# Fitting an antibody to a CXXX repeat peptide modification system protein

How can one binder satisfy charged and oily side chains that sit side by side? That is the problem posed by the largely helical surface of this target, a CXXX repeat peptide modification system protein from Lachnospiraceae (possibly just one domain of it). Every structure and binding effect described here is computed, not measured.

Target: MKQINLKSISVEESKEVEKIYEDLNTSKVLFKLLATSDKEYIRNELLYCDIKKDYEIAQKKYSNWWSDIVERYGLDKSKQQEYVVDFNSHVIFKFQE

Starting antibody Fv: VH: QVQLVESGGGVVQPGRSLRLSCAASGFTFSNRTMHWVRQTTGKGLEWVAIIKYDGSLKYYADSVKGRLTISRDNSKNTLYLQMNSLRVEDTALYYCAREGPDASFNGFIDFIWGQGTMVTVSS VL: DIQMTQSPSTLSASVGDRVTITCRASQSINNELAWYQQKPGKAPNLLIYKASILQSGVPSRFSGSGSGTEFTLTISSLQPDDFATYYCQQDYLAYTFGQGTRVEIK

Here is the predicted structure of the unmutated complex.
Amino acid sequence: MKQINLKSISVEESKEVEKIYEDLNTSKVLFKLLATSDKEYIRNELLYCDIKKDYEIAQKKYSNWWSDIVERYGLDKSKQQEYVVDFNSHVIFKFQE
Amino acid sequence: QVQLVESGGGVVQPGRSLRLSCAASGFTFSNRTMHWVRQTTGKGLEWVAIIKYDGSLKYYADSVKGRLTISRDNSKNTLYLQMNSLRVEDTALYYCAREGPDASFNGFIDFIWGQGTMVTVSS
Amino acid sequence: DIQMTQSPSTLSASVGDRVTITCRASQSINNELAWYQQKPGKAPNLLIYKASILQSGVPSRFSGSGSGTEFTLTISSLQPDDFATYYCQQDYLAYTFGQGTRVEIK
Repeated sequence: MKQINLKSISVEESKEVEKIYEDLNTSKVLFKLLATSDKEYIRNELLYCDIKKDYEIAQKKYSNWWSDIVERYGLDKSKQQEYVVDFNSHVIFKFQE
Repeated sequence: QVQLVESGGGVVQPGRSLRLSCAASGFTFSNRTMHWVRQTTGKGLEWVAIIKYDGSLKYYADSVKGRLTISRDNSKNTLYLQMNSLRVEDTALYYCAREGPDASFNGFIDFIWGQGTMVTVSS
Repeated sequence: DIQMTQSPSTLSASVGDRVTITCRASQSINNELAWYQQKPGKAPNLLIYKASILQSGVPSRFSGSGSGTEFTLTISSLQPDDFATYYCQQDYLAYTFGQGTRVEIK
């Protein structure tokens, strides 16, 4: 897919969302791993609740981060779900369909 | 440039212990979730363990639970795998791996791999 | 556990051949499949993710297709650099890899 660059963001903004994204991805991976183990249900249930809490916090931070960025850089809020951050170049881009 | 360099492999007898290390550079190690993956000629690639960036959560493949322990020292940018009660089937090339860059939240997460360190468990 | 089965295990081909490798999952993994290339003494190298998306820097002769339980990696015109072992990997539920397909010179 072809990448269309929209805006450069600060290194600090980029690192902030990269951390939030890492929290989301780690929770996703841990959920997937827990789903394969049924022998430790009680321990896994407590661990699941902890992961879910972290995931929900990270989801809220992610939504807030994008709301702030879209407003700050004058991006189209109705297309927010199409926007992506390149963590290496610190650029907001979207894929061309 | 991201680098992961594994060390500590060797030849050991069954039932013995070995500690693997992975030196990380070229990224903020303390912000990244890390993995161990191993490779054998028989089973190919097998995921072994995960540790959250702050060390607060760890999880293991069923084949290694209770015997292998993943840990990290963020002050030294180093990932560890403590291997106890080693078995012949643990013989493998052990890779340290970081989850790779992903352009979106819904994207696939690739591994960025080290060169591996060989562990041979034999009588 | 989701088992990943590759076929063939070994494939002999000549430069210029079209090569197709198949990977089957024991249950649906949607499009959560990657293809790796590995050469002796080297770490695996990502070729394709999300079943069909080429990793940056991968030659366009590589393509991936499929969803659900059956996936293919295609090399449209095999080059000398393409003789290697290829692995599929799912991350839909945990991480599991196919057993590998060795592509060797005929």

Each chain is numbered sequentially. Binder residues are marked heavy or light, and each round is compared with the working design, the best so far.

## The helical face

Round 1. Heavy H35 grazes target V29, and the backbone of light D91 hydrogen-bonds to target K32. How is binding affected by heavy H35F/light D91Y?

Prediction: very negatively. The variant has no reliable modelled pose. Two larger rings may crowd the interface, but neither can be blamed alone. The starting design stays.

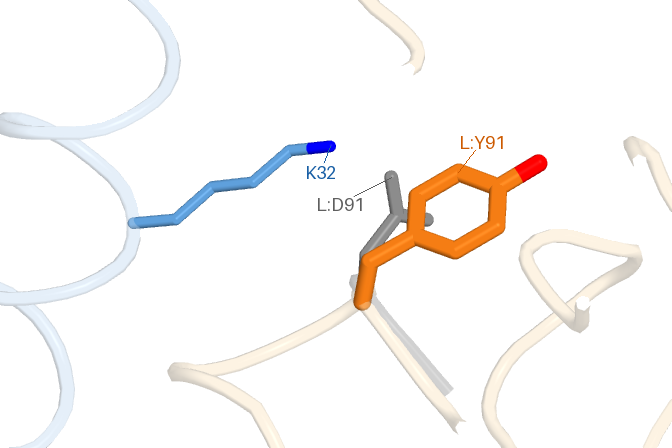
Light D91Y near target K32, with the old side chain gray, the new one orange and target residues blue. In every panel, a dashed line is a polar contact in that particular model; the text goes by what most predictions agree on, which may be fewer bonds.

Round 2. Heavy I50, in CDR-H2, rests against target V29. Does heavy I50E help or harm binding?

Prediction: it harms it greatly, and is dropped. The pose is uncertain, but a carboxylate probably pays dearly for shedding water beside a hydrocarbon side chain.

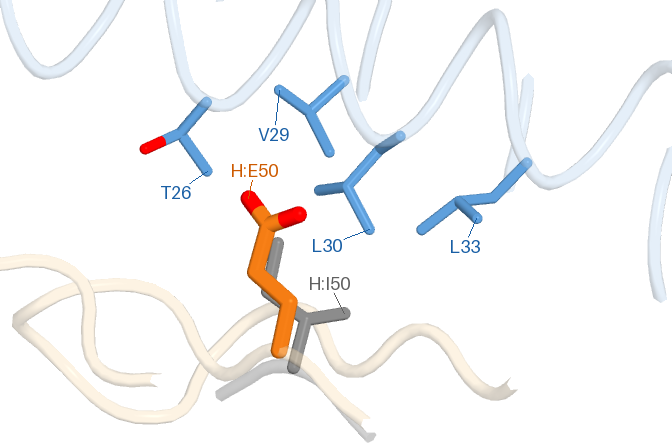
Heavy I50E, overlaid on the earlier pose, with target T26, V29, L30 and L33.

Round 3. Heavy I50 meets target V29, while heavy F105 lies against target Y21 and Y62. Would heavy I50V/F105S bind any differently?

Prediction: yes, more weakly, so the pair is discarded. No clear pose emerges. Both edits remove nonpolar surface, and either could be responsible.

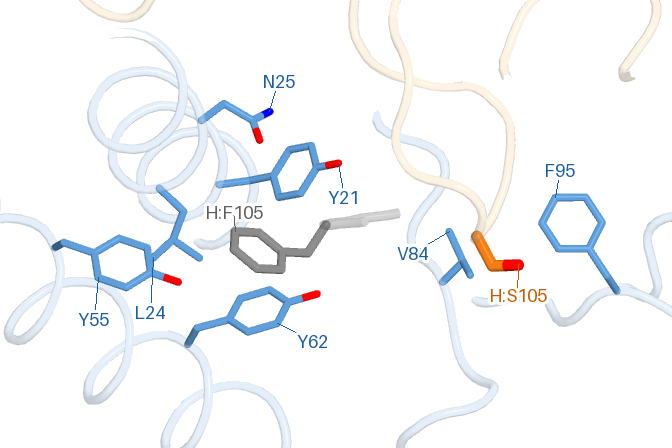
Heavy F105S, overlaid on the earlier pose, with target residues including Y21 and Y62.

Round 4. Heavy K52 touches target T26 and forms a salt bridge with D54; light Y92 brushes target K32. What is the verdict on heavy K52R/light Y92W?

Prediction: strongly detrimental, and neither is kept. Arginine preserves the charge, so bulk or geometry at either site may matter, though the pose is too doubtful to tell.

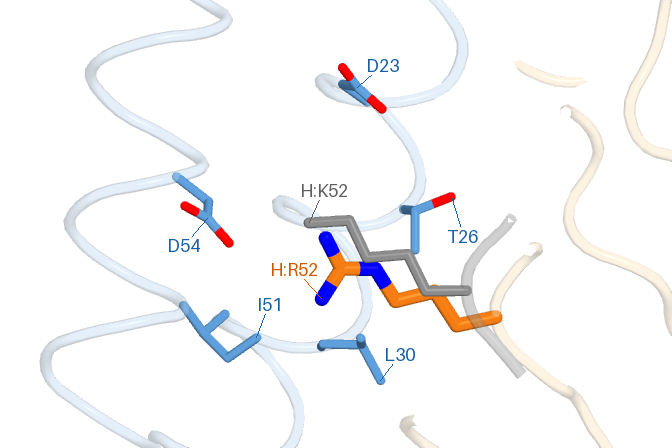
Heavy K52R with target D23, T26 and D54.

Round 5. Heavy Y59 covers target L33 and L34, and heavy F105 meets target Y21 and Y62. What binding outcome follows from heavy Y59F/F105I?

Prediction: impaired binding, so both are dropped. The complex is poorly defined. Losing the hydroxyl or the second position's ring could matter, even though both replacements are hydrophobic.

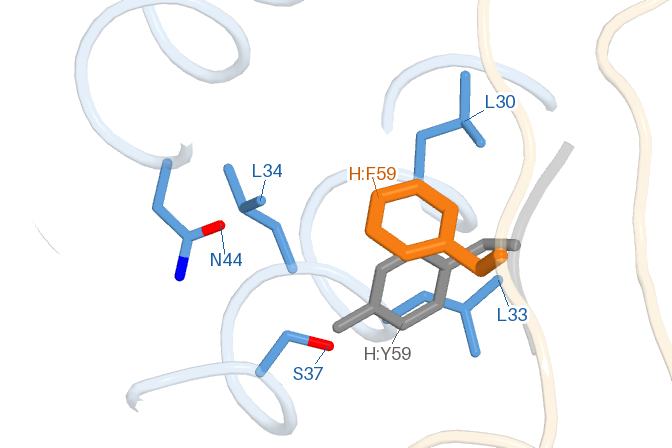
Heavy Y59F with target L33, L34 and S37.

Round 6. Heavy L57 nestles among target L30, L47 and I51. How does heavy L57F alter the interaction?

Prediction: the interaction is diminished, and leucine stays. Without a dependable pose, one can only infer that a rigid ring fits this aliphatic cluster less well.

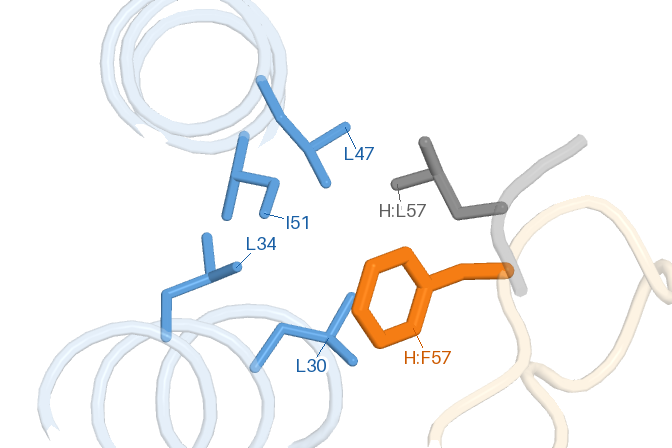
Heavy L57F with target L30, L47 and I51.

Round 7. Heavy N31 leans on target K19, and heavy Y59 on target L33 and L34. How is binding affected by heavy N31E/Y59S?

Prediction: very negatively; the pair is rejected and its placement unresolved. Serine may uncover the leucines, or glutamate may be repelled by target E18 and E22.

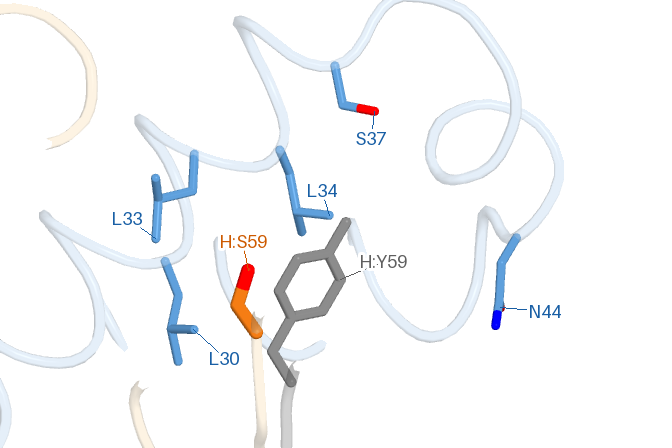
Heavy Y59S with target L30, L33 and L34.

Round 8. Heavy I50 still contacts target V29. Does heavy I50F help or harm?

Prediction: it harms binding greatly, leaving no trustworthy pose. Isoleucine stays. Together, the variants here suggest a snug space suited to a medium aliphatic side chain.

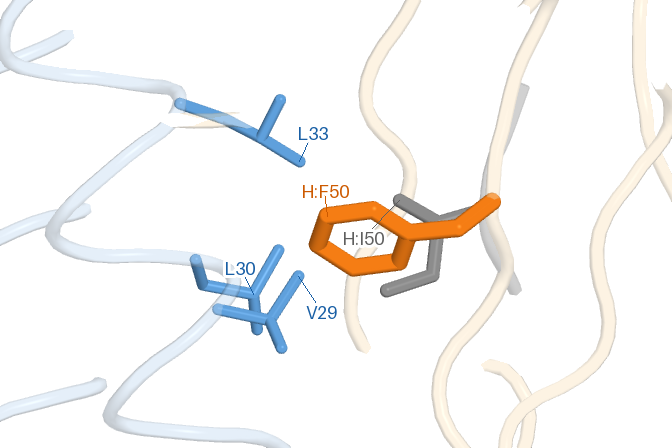
Heavy I50F, overlaid on the earlier pose, with target V29, L30 and L33.

## Heavy CDR-H3 and its neighbours

Round 9. Heavy G107 only skims target Y21 and K28. Would heavy G107P bind any differently?

Prediction: yes, more weakly, so it is set aside. The pose is unclear, but proline restricts the backbone and removes an amide hydrogen, which may distort the loop.

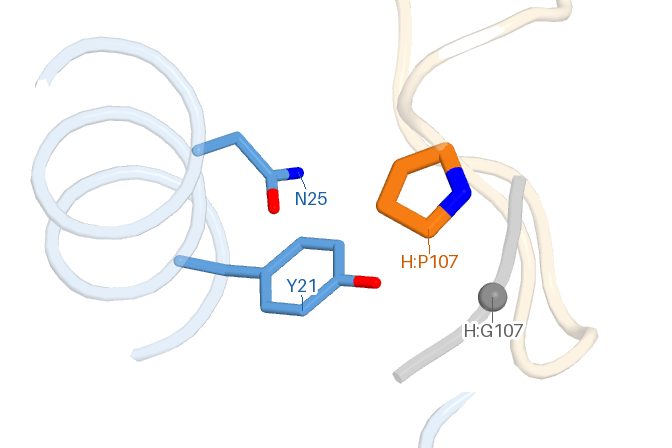
Heavy G107P, overlaid on the earlier pose, with target Y21 and N25.

Round 10. Heavy T33 hydrogen-bonds to target E22 and T26, and heavy D102 to target Y21. What is the verdict on heavy T33A/D102Y?

Prediction: detrimental, with no settled pose. Both edits change hydrogen-bonding groups, and their effects cannot be separated. The starting design remains the working design.

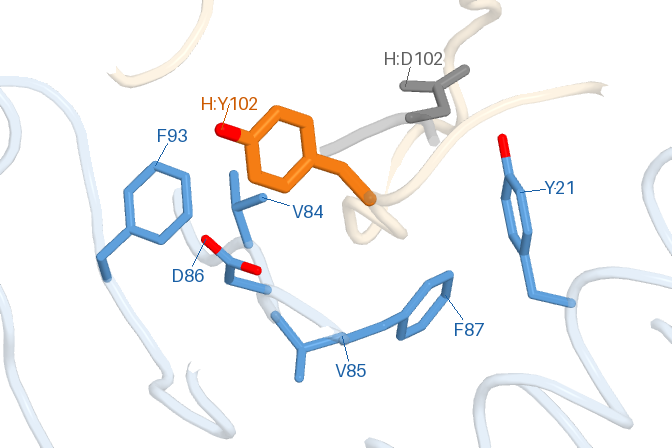
Heavy D102Y with target Y21, V85 and F87.

Round 11. Heavy G107 again starts in faint contact with target Y21 and K28. What binding outcome follows from heavy G107S?

Prediction: improved binding, and the edit enters the working design. Serine makes no consistent target contact, so contacts do not explain the gain. It may steady the loop while keeping the amide hydrogen that proline lacks.

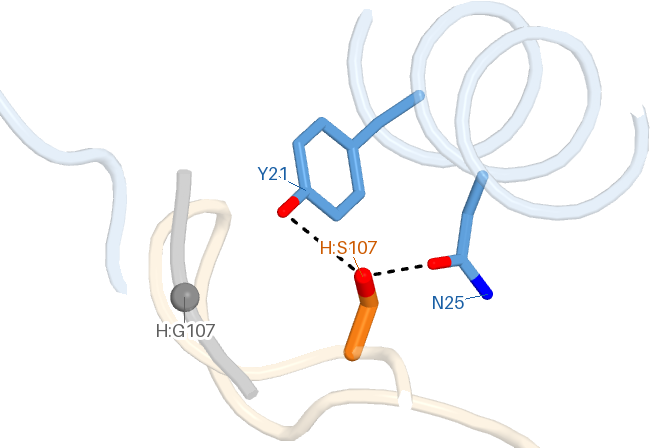
Heavy G107S with target Y21 and N25, the old binder overlaid on the new pose.

Round 12. Heavy N106 grazes target Y21, and light A94 sits against target T36. How does heavy N106D/light A94G alter the interaction?

Prediction: the interaction is enhanced, and both edits carry forward. Heavy D106 brushes target Y21 and N25, and light G94 skims target K32, L33 and T36. Such faint contacts explain little; either loop may simply settle better.

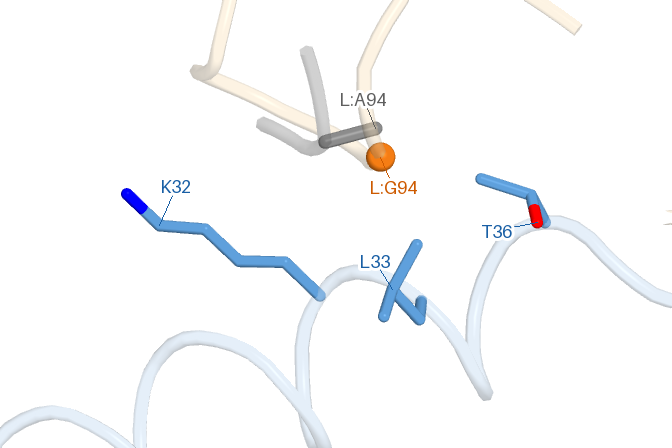
Light A94G with target K32, L33 and T36.

Round 13. Heavy T33 bonds to target E22 and T26. Heavy S104 now touches target Y21 and F87 and hydrogen-bonds to the V85 backbone through both backbone and side chain. How is binding affected by heavy T33A/S104G?

Prediction: negatively, so neither is adopted. Heavy A33 keeps its backbone bond to target E22 and its contact with T26, while heavy G104 keeps only the backbone pairing with target V85. A looser grip on that strand is a plausible, unisolated cause.

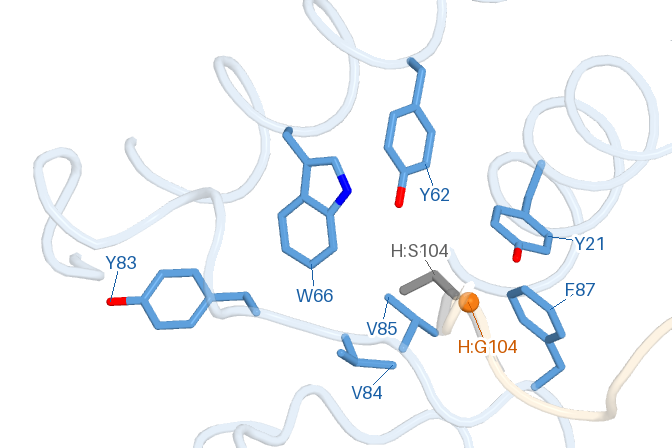
Heavy S104G with target Y21, V85 and F87.

## The acidic patch and the surrounding rim

Round 14. Heavy R32 forms salt bridges with target E18 and E22, and heavy F105 now lies on target V84 and F95. Does heavy R32Y/F105L help or harm?

Prediction: neither, really, and the working design stands. Heavy Y32 hydrogen-bonds to target E18 and touches E22. Heavy L105 trades its nonpolar contacts for a backbone bond to target Y21, and heavy P101 reaches target F87. Gains and losses may cancel.

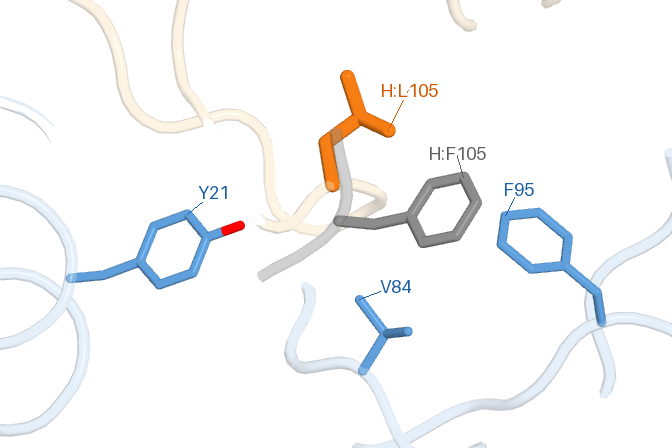
Heavy F105L with target Y21, V84 and F95.

Round 15. Heavy K52 bridges target D23 and D54, and light Y95 touches target V29. Would heavy K52S/light Y95F bind any differently?

Prediction: yes, far more weakly, so both are discarded. Light F95 keeps target V29 and adds L33, but heavy S52 retains only a contact with target T26. The lost salt bridges are the likelier cause, though untested alone.

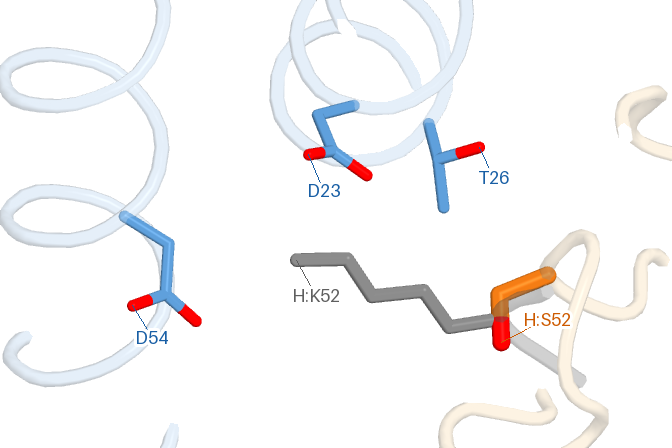
Heavy K52S with target D23, T26 and D54.

Round 16. Heavy T33 bonds to target E22 and T26, and light Y95 meets target V29. What is the verdict on heavy T33A/light Y95I?

Prediction: beneficial, and both join the working design. Heavy A33 again loses its side-chain hydrogen bonds, and light I95 shifts to target L33. The backbones of heavy G100 and F108 gain bonds to target N25, suggesting that CDR-H3 seats better. T33A also appeared in two weaker variants, so its effect may depend on its partner edit.

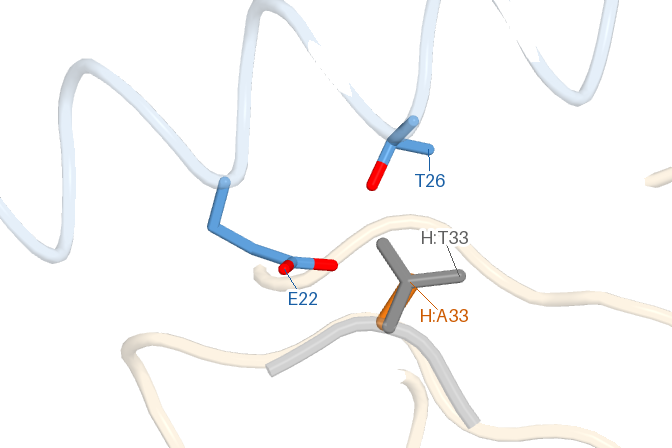
Heavy T33A with target E22 and T26.

Round 17. Heavy R32 still pairs with target E18 and E22. What binding outcome follows from heavy R32Y alone?

Prediction: impaired binding, so arginine stays. Tyrosine touches both glutamates and hydrogen-bonds to E18, but offers no countercharge. Backbone bonds from heavy G100 to target N25 and heavy D102 to target F87 also vanish. In round 14, F105L or the different background may have masked this cost.

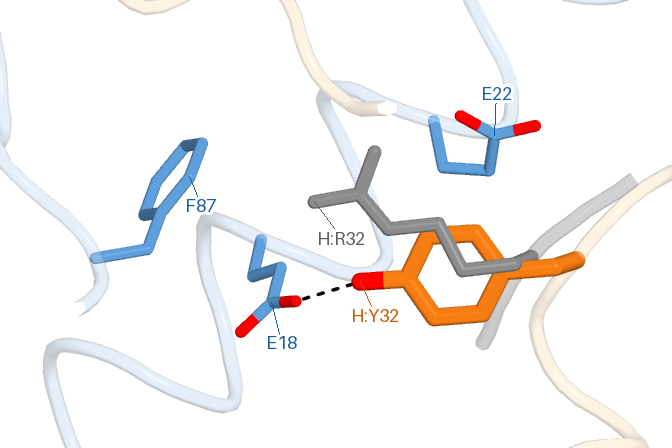
Heavy R32Y with target E18, E22 and F87.

Round 18. Heavy R32 holds the same glutamates, while light S52 has no lasting target contact. How does heavy R32Y/light S52N alter the interaction?

Prediction: the interaction is diminished, and the pair is dropped. Heavy Y32 again bonds to target E18 without the salt bridges. Light N52 merely brushes target M1, apparently too little to compensate.

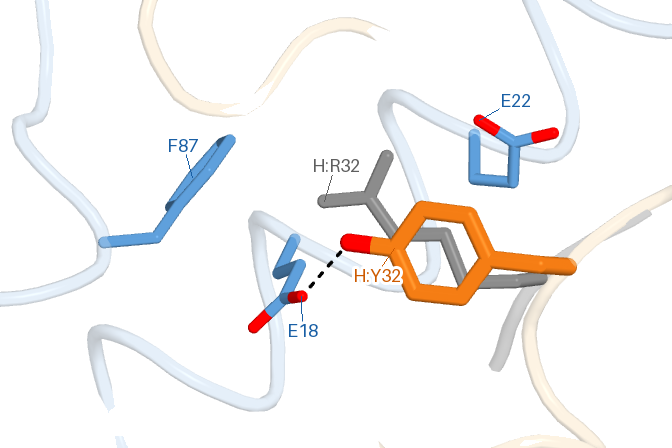
Heavy R32Y in the double variant, with target E18, E22 and F87.

## The whole interface

The best design is that of round 16, carrying heavy T33A/N106D/G107S and light A94G/Y95I. It is predicted to bind far better than the start, with moderate confidence in the modelled interface.

Final design: VH: QVQLVESGGGVVQPGRSLRLSCAASGFTFSNRAMHWVRQTTGKGLEWVAIIKYDGSLKYYADSVKGRLTISRDNSKNTLYLQMNSLRVEDTALYYCAREGPDASFDSFIDFIWGQGTMVTVSS VL: DIQMTQSPSTLSASVGDRVTITCRASQSINNELAWYQQKPGKAPNLLIYKASILQSGVPSRFSGSGSGTEFTLTISSLQPDDFATYYCQQDYLGITFGQGTRVEIK

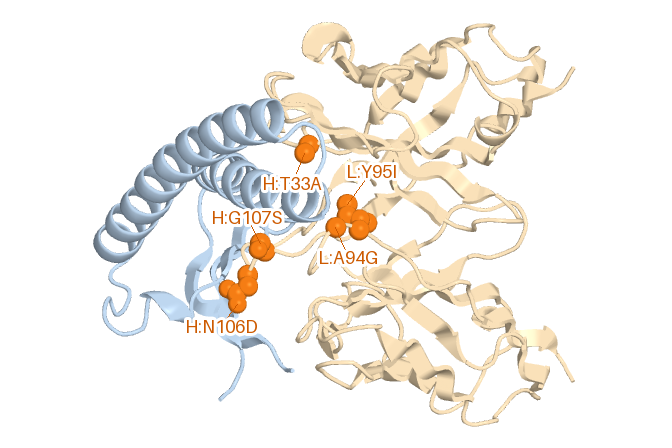
The final complex, target pale blue and binder pale orange, with side chains that differ from the start as orange spheres.

What does this target want? The predictions favor positive charge facing its acids: heavy R32 at target E18 and E22, and heavy K52 at target D23 and D54. Target K32 pairs with the acidic light E32 and D91.

For the oily patch of target V29, L30, L33, L34, L47 and I51, they favor medium aliphatic side chains at heavy I50, heavy L57 and light I95, alongside the ring of heavy Y59. In CDR-H3 they favor serine at heavy 104 and 107, in a loop whose backbone bonds to target Y21, N25, V85 and F87. The small heavy A33 and light G94 are supported only as parts of paired edits.

The predictions argue against an acid or a ring at heavy 50, a ring at heavy 57, proline at heavy 107, and giving up the positive charge at heavy 32 or, less certainly, heavy 52.